Editing a nanobody against a MazG-like catalytic core domain

The target is the NTP pyrophosphohydrolase MazG putative catalytic core domain-containing protein from Pseudomonadota.

Target sequence: MNREQYLLVCLAEECAEVAQRVSKALRFGLDEIQPGQKLTNSQRITQELNDLAAVAEMLIADKSIDGLQRGAVDAKKAKVKAFMAYSVQCGTLTPESK

Starting nanobody, numbered straight along the chain: QVQLQESGGGLVQAGGSLRLSCAASGRISDIGNMGWYRQAPGKERELVATITYRGNTYYADSVRGRFTIARDNAKNTVYLQMNSLNPEDTAVYYCNAEKLTLFPSPDDEYWGQGTQVTVSS

Predicted structure:
Amino acid sequence: MNREQYLLVCLAEECAEVAQRVSKALRFGLDEIQPGQKLTNSQRITQELNDLAAVAEMLIADKSIDGLQRGAVDAKKAKVKAFMAYSVQCGTLTPESK
Amino acid sequence: QVQLQESGGGLVQAGGSLRLSCAASGRISDIGNMGWYRQAPGKERELVATITYRGNTYYADSVRGRFTIARDNAKNTVYLQMNSLNPEDTAVYYCNAEKLTLFPSPDDEYWGQGTQVTVSS
């Protein structure tokens, strides 16, 4: 396994850790603190995102992958909002009150 | 530490084509994504197209299908092929480069001086 492959493994592991923390936040709440720990699930998600970003930046510095394109990020936000409206129509997402 | 030099602007009739070039110099190993923005008189600067080091492209809706961005990493040059030009494409076109980072801040961007594109009807 070379450096690039090793960093790609690390990236995949950090993606999985983000997904795990999101699952705990949905099961127990964003503000829940597990017994014996100091941080909320919300704060833990941020920590895992920092770890993910760090590995991504190592890969970007090696030119193995690219940095973000702001236009594409903004386009994704708009798409998510459109699918949220559709999910409300389907009855799977609760409409905002107020 | 990075200088961007645009070329290829000018006057063209509607329906015509132009090809813009932007050559980067200086600390080029630090450059990630590159692109083109434009600013028409009395309007805000707007994104036209971007391209990553590895070739992923993004286009504004107003130019999609008419403009093509390309990049030659060996020459540190980005190109914008503009086809089917119309008078609303008239603007100063600016080359842009970002630092090679996941989340560039405004201080991590470099800009050229701009090149005028004028499309007559």

Every structure and every outcome here was computed, reflecting how good the interface was predicted to be; nothing was tested in the laboratory.

1. The first mutant carried T50I, in CDR2 of the nanobody. Predicted affinity fell sharply, so the starting design stayed as the template. Thr50 had used its side chain to hydrogen-bond Gln69 of the target. The model could not place Ile50 with confidence, so its new contacts are unknown. Isoleucine cannot form a side-chain hydrogen bond, and that probably left the polar Gln69 without its partner.

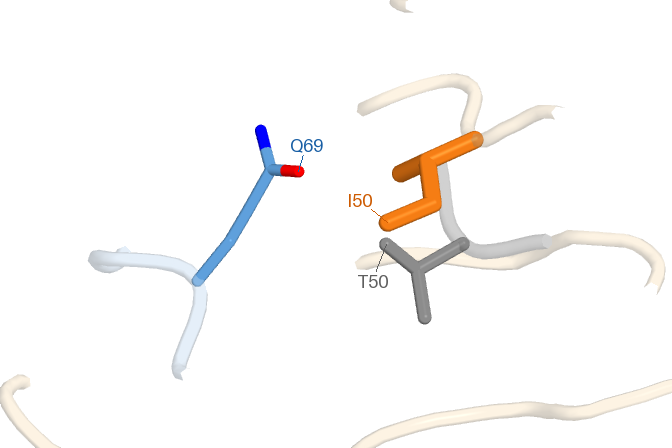
Close-up of T50I beside target residue Gln69, with the old side chain in gray, the new one in orange and the target in blue. Each close-up shows one of several predicted models, with close polar atoms joined by dashes; the text follows the consensus of the predictions, so the two can differ.

2. The second mutant paired Y53M in CDR2 with L100G in CDR3. Together they were predicted to weaken binding greatly, and neither was kept. In the template, Tyr53 packed against target Lys63 and its backbone hydrogen-bonded Asp66, while Leu100 lay against Ile60, Ala61 and Lys63. The mutant's pose was too uncertain to read contacts from. Glycine has no side chain to replace leucine's bulk, which likely hurt, but the pair cannot tell us how much of the fall belonged to Y53M.

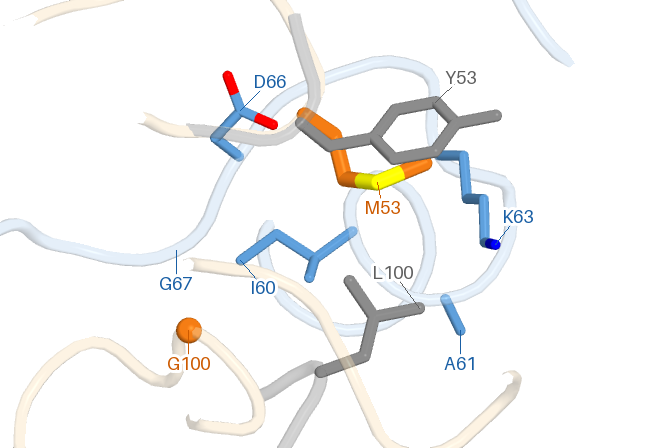
Y53M and L100G laid onto the earlier design's pose, with target residues Ile60, Ala61, Lys63, Asp66 and Gly67.

3. Next came T101V and S105G, both in CDR3. This mutant was expected to enhance affinity, and both edits entered the template. The contacts say little about why. Residue 101 lightly touched target Glu57, Ile60 and Gly67 both as threonine and as valine. Ser105 had no lasting contact with the target, and Gly105 only brushed Arg70. Valine is less polar than threonine, which may suit the neighboring Ile60, but the two edits were never separated.

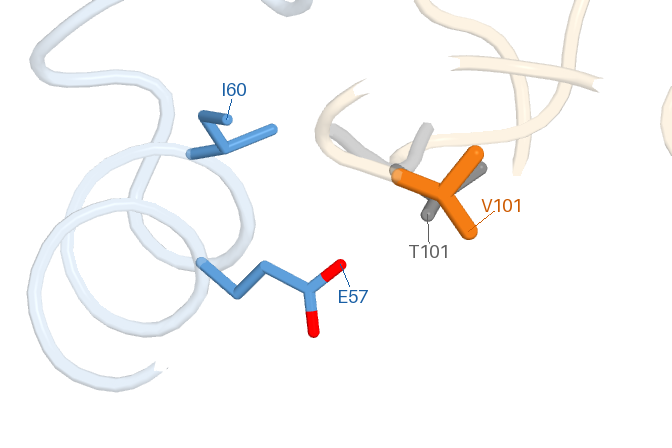
Close-up of T101V near target residues Glu57 and Ile60.

4. R54N then changed a CDR2 residue on its own. Predicted affinity rose again, and Asn54 joined the template. Arg54 had hydrogen-bonded the backbone of target Lys63 through its side chain and Asp66 through its own backbone, while also packing on Asp66. Asn54 kept all of that and added a side-chain hydrogen bond to Asp66. A plausible reading is that this short, polar side chain fits the spot better than the long arginine, even though arginine's positive charge might have seemed the natural match for an aspartate.

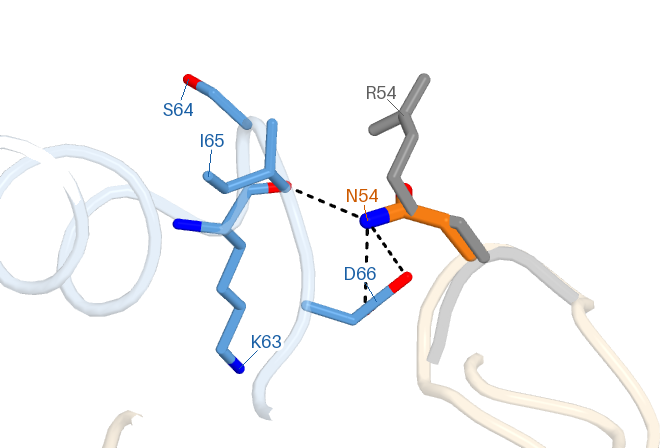
Close-up of R54N with target residues Lys63, Ser64, Ile65 and Asp66.

5. The following mutant joined T52S in CDR2 to L100Y in CDR3. It was predicted to bind far more weakly, and the template did not change. Yet Tyr100 gained contacts: it still packed on target Ile60 and Lys63, reached Asp66, and hydrogen-bonded both Asp66 and the backbone of Ile65. Ser29 also picked up a backbone hydrogen bond to Lys63. Against that, Ser52 kept its bond to Asp66 but no longer packed on Gln69, and hydrogen bonds made by Asn33 to Gly67, Asn54 to Lys63 and Leu102 to Glu57 disappeared. Perhaps the larger tyrosine disturbed its neighbors; the new contacts alone would not have foretold so large a drop.

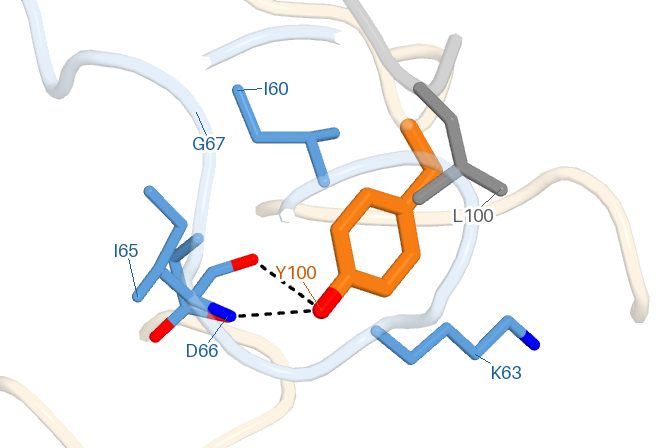
Close-up of L100Y with target residues Ile60, Lys63, Ile65, Asp66 and Gly67.

6. T52S returned, this time with Y58F, also in CDR2. Affinity was expected to be reduced, plainly though not drastically, and both edits were dropped. Phe58 held the packing that Tyr58 had on target Gly71 and Ala72 and extended it to Ala75. Ser52 again kept its hydrogen bond to Asp66 while losing its packing on Gln69, and the backbone of Leu102 let go of Glu57. Serine lacks threonine's methyl group, so the thinner contact at Gln69 may have contributed. At this point, though, the blame could not be divided between the two edits.

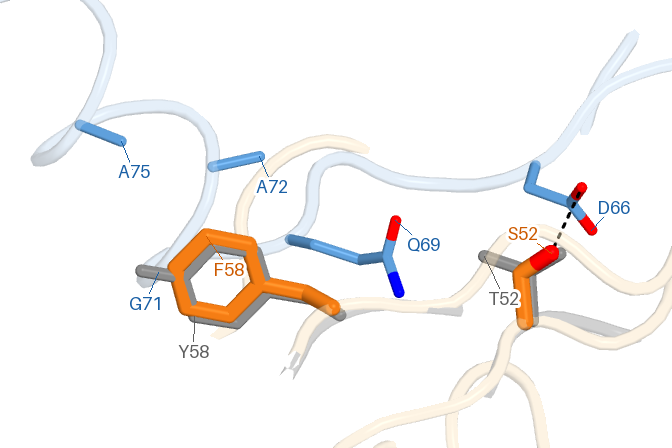
Close-up of T52S and Y58F with target residues Asp66, Gln69, Gly71, Ala72 and Ala75.

7. Here Y53K in CDR2 was combined with F103Y in CDR3. Binding was predicted to weaken greatly, and the template stood. Lys53 kept the backbone hydrogen bond to target Asp66 but lost the packing on Lys63, perhaps because two positive charges sit poorly together. Tyr103 still packed on Leu68 and Arg70, but no longer on Val73 as Phe103 had. Asn54's bond to the Lys63 backbone and Leu102's to Glu57 were lost as well. Which edit did more harm remains open.

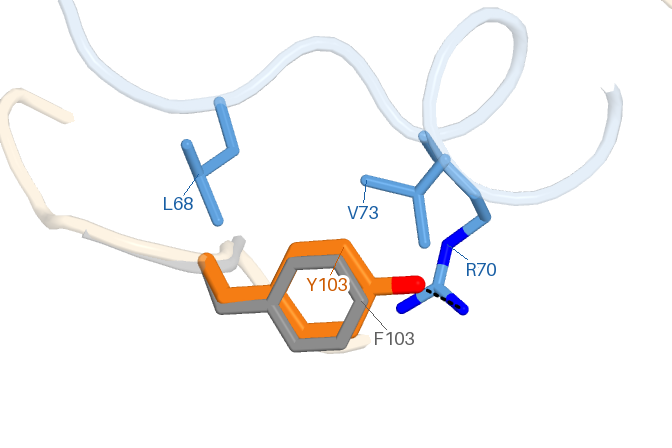
Close-up of F103Y with target residues Leu68, Arg70 and Val73.

8. S29D was a single edit in CDR1. Predicted affinity was essentially unchanged, and the template kept Ser29. Serine had only grazed target Lys63, and aspartate did the same. Opposite charges can attract, but no salt bridge appeared in the model, which probably explains why the added negative charge brought no visible benefit.

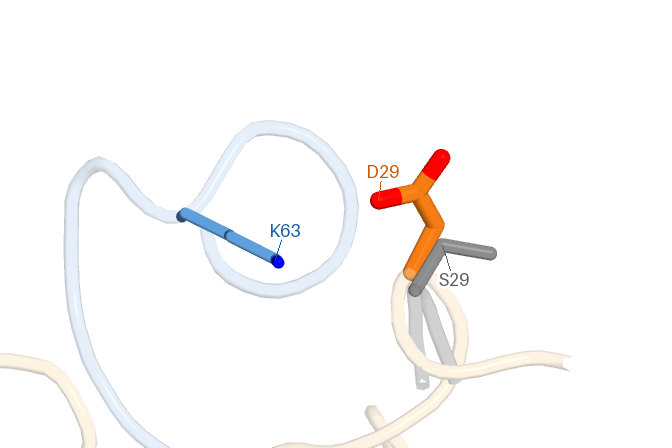
Close-up of S29D near target residue Lys63.

9. The next mutant put N33T in CDR1 together with L100S in CDR3. It was expected to reduce affinity severely, and neither edit was adopted. Asn33's side chain had hydrogen-bonded the backbone of target Gly67 and Leu68; Thr33 made no lasting contact. Leu100 had packed on Ile60 and Lys63, where Ser100 offered only a light touch. A new backbone hydrogen bond from Ile31 to Lys63 did not make up for this. Serine is smaller and more polar than leucine, so it was likely a poor cover for Ile60, but the Asn33 bonds went at the same time.

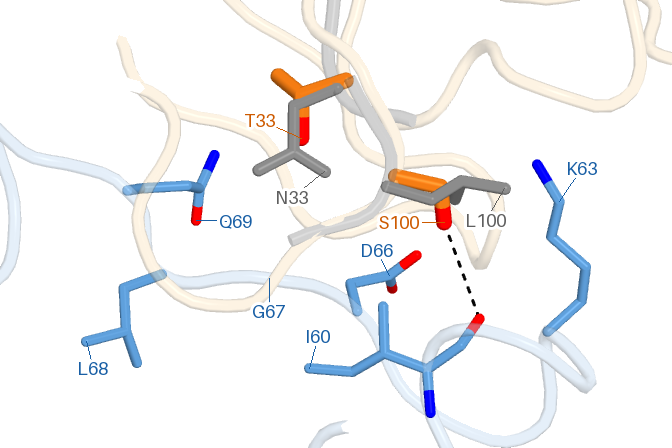
Close-up of N33T and L100S with target residues Ile60, Lys63, Asp66, Gly67, Leu68 and Gln69.

10. Y58R in CDR2 was tried alongside E98L in CDR3. Predicted affinity dropped steeply, leaving the template as it was. Tyr58 had packed on target Gly71 and Ala72, while Glu98 had merely skimmed Leu68. Neither replacement could be positioned reliably, so no new contacts can be described. A charged arginine in place of an aromatic ring seems a poor match for that small, nonpolar patch, though the share owed to E98L is unknown.

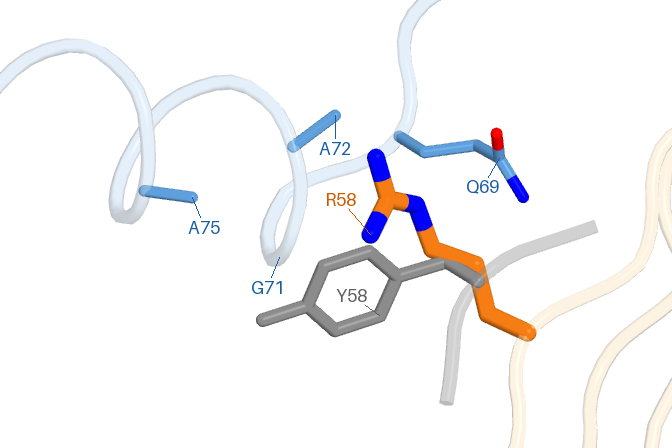
Close-up of Y58R with target residues Gln69, Gly71, Ala72 and Ala75.

11. Two CDR2 edits followed, N54I and Y58N. The mutant was predicted to bind much more weakly, and both were discarded. Asn54 had been hydrogen-bonding target Asp66 and the backbone of Lys63; Tyr58 had been packing on Gly71 and Ala72. The interface was not modelled with confidence after the change. Isoleucine's side chain cannot hydrogen-bond Asp66, a likely loss, but Y58N also removed an aromatic ring, and the two effects cannot be untangled.

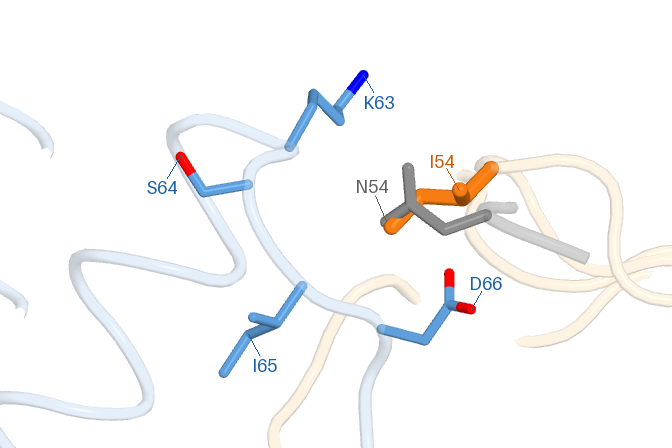
Close-up of N54I with target residues Lys63, Ser64, Ile65 and Asp66.

12. N56T in CDR2 was then joined with L100D in CDR3. Affinity was expected to fall a long way, and the template was untouched. Residue 56 held its backbone hydrogen bond to target Gln69 as either asparagine or threonine. Asp100 formed a salt bridge with Lys63 but gave up leucine's packing on Ile60. Elsewhere, Leu102 lost its bond to Glu57 and Phe103 its packing on Arg70. The charge suited Lys63 but probably not its greasy neighbor Ile60.

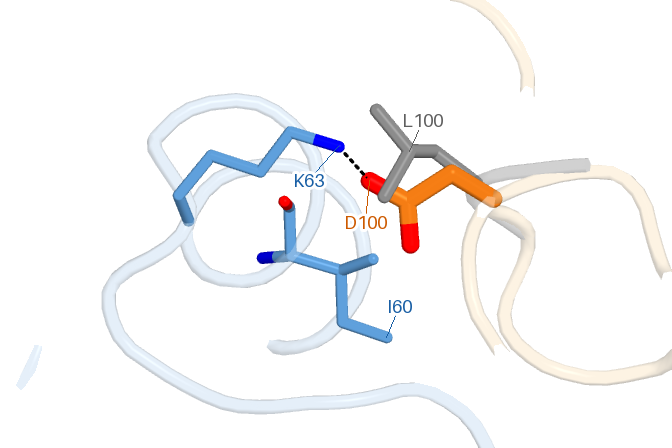
Close-up of L100D with target residues Ile60 and Lys63.

13. N56H in CDR2 came with L102Q in CDR3. This pair was predicted to weaken binding drastically, and it was not carried forward. Leu102 had packed on target Ala53, Glu57, Ile60 and Leu68, with backbone hydrogen bonds to Glu57 and Leu68. Asn56 had contributed its backbone bond to Gln69. The mutant gave no trustworthy picture of either position. Glutamine's polar end was likely unwelcome in Leu102's largely nonpolar setting, although N56H may have added to the damage.

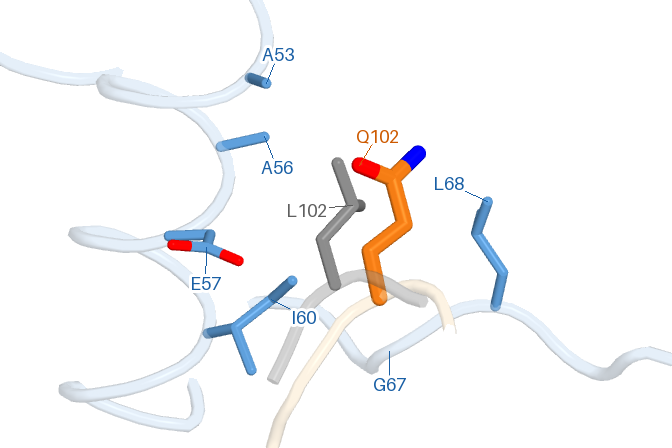
L102Q laid onto the earlier design's pose, with target residues Ala53, Ala56, Glu57, Ile60, Gly67 and Leu68.

14. L102D and P104D, both in CDR3, made up the next mutant. Predicted affinity again fell heavily, so the template kept Leu102 and Pro104. Leucine's contacts were those just described, while Pro104 lay lightly against target Leu68 and Arg70. With no dependable pose, the new contacts stay unknown. A negative charge at 102 would face both a nonpolar surface and the acidic Glu57, a probable problem; the part played by P104D is unclear.

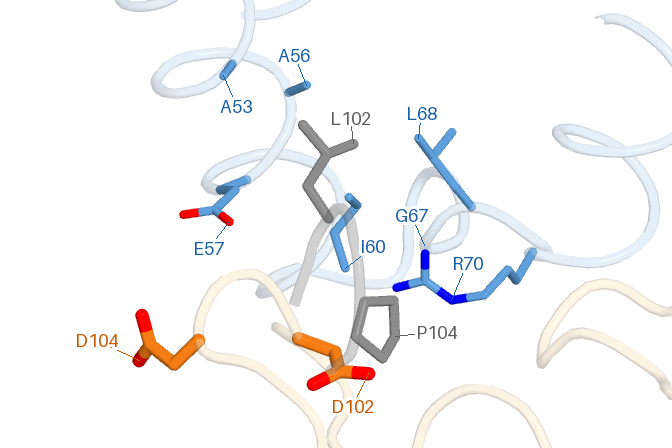
L102D and P104D laid onto the earlier design's pose, with target residues Ala53, Ala56, Glu57, Ile60, Gly67, Leu68 and Arg70.

15. N33K in CDR1 was paired with T52E in CDR2. The mutant was expected to lose a great deal of affinity, and the template held. Asn33 had hydrogen-bonded the backbone of target Gly67 and Leu68, and Thr52 had bonded Asp66 while packing on it and Gln69. The model was unsure where the replacements would sit. Glutamate near Asp66 brings two negative charges together, which likely counted against it, but N33K cannot be cleared.

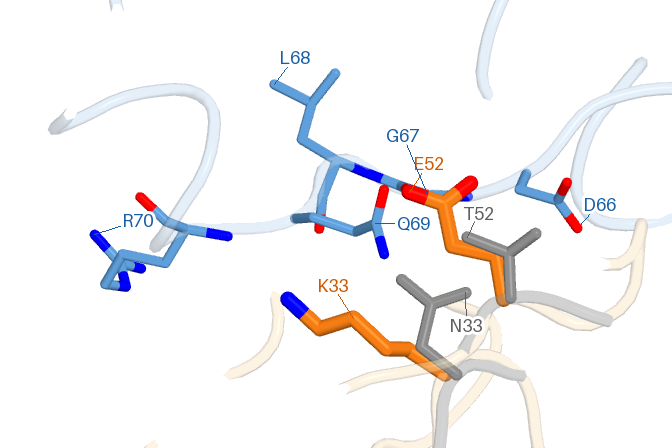
N33K and T52E laid onto the earlier design's pose, with target residues Asp66, Gly67, Leu68, Gln69 and Arg70.

16. T52S appeared once more, now with L102F in CDR3. Binding was predicted to be far weaker, and both edits were left behind. Phe102 kept the packing on target Ala53, Glu57, Ile60 and Leu68 and even reached Ala56, but its backbone bond to Glu57 was gone. Ser52 lost its packing on Gln69, and Asn33 its bond to Gly67. Phenylalanine is bulkier than leucine and may have fitted less comfortably; broader packing, at any rate, did not rescue the mutant.

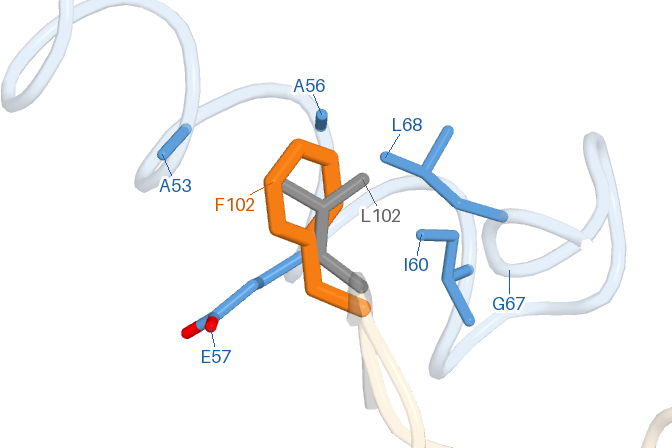
Close-up of L102F with target residues Ala53, Ala56, Glu57, Ile60, Gly67 and Leu68.

17. Y58F came back, this time with E109Q in CDR3. The mutant was predicted to strengthen binding, and both edits joined the template. Phe58 again packed on target Gly71 and Ala72 and reached Ala75, even though Leu102's backbone bond to Glu57 was lost. Residue 109 had no steady contact with the target before or after. Losing tyrosine's hydroxyl probably suited this nonpolar patch. The contrast with the earlier T52S and Y58F pair casts suspicion on T52S, but E109Q could also have helped in a way the contacts do not show.

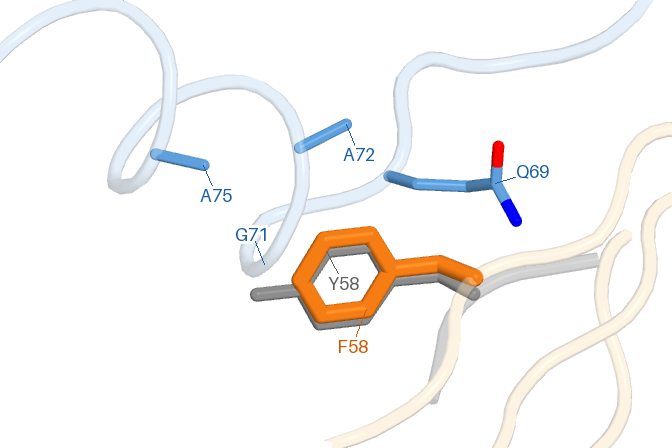
Close-up of Y58F with target residues Gln69, Gly71, Ala72 and Ala75.

That last mutant was the overall best. It combined R54N, Y58F, T101V, S105G and E109Q, and its predicted affinity was far above that of the starting design.

Final nanobody: QVQLQESGGGLVQAGGSLRLSCAASGRISDIGNMGWYRQAPGKERELVATITYNGNTFYADSVRGRFTIARDNAKNTVYLQMNSLNPEDTAVYYCNAEKLVLFPGPDDQYWGQGTQVTVSS

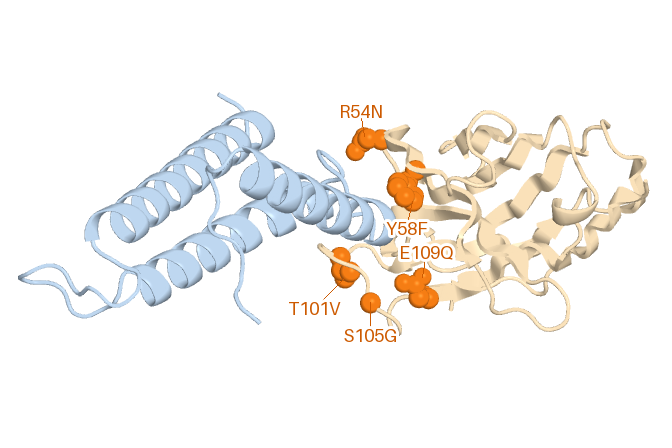
The whole final complex, with the target in pale blue, the nanobody in pale orange and the side chains that differ from the start as orange spheres.

So what does this target want from a binder? The predictions favor a nonpolar CDR3 core set against a polar CDR2. Leu102 sits at the center, on target Ala53, Glu57, Ile60 and Leu68, and Leu100 covers Ile60 and Lys63. Every replacement tried at either position accompanied a large predicted loss, including those that added contacts, so leucine looks the safest choice at both, although each was tested only in pairs. Phe103 adds aromatic packing on Leu68, Arg70 and Val73.

Around the target's 63–69 loop, small polar side chains are favored. Asn54 answers Asp66 and the Lys63 backbone, and its gain over arginine was seen in isolation. Thr50 serves Gln69, and its loss was also tested alone. Thr52 appears to need both its hydroxyl and its methyl, and Asn33 seems valuable for reaching the backbone of Gly67 and Leu68; both of those lessons rest on paired edits. At 58, a flat aromatic ring suits Gly71, Ala72 and Ala75, with phenylalanine looking better than tyrosine.

The things to avoid are charge or polarity facing the Ile60 and Leu68 surface, negative charge beside Asp66, and nonpolar side chains where Gln69 or Asp66 expects a hydrogen bond. Extra contacts are no guarantee either: Tyr100, Asp100 and Phe102 all gained some, and all belonged to mutants predicted to bind far more weakly.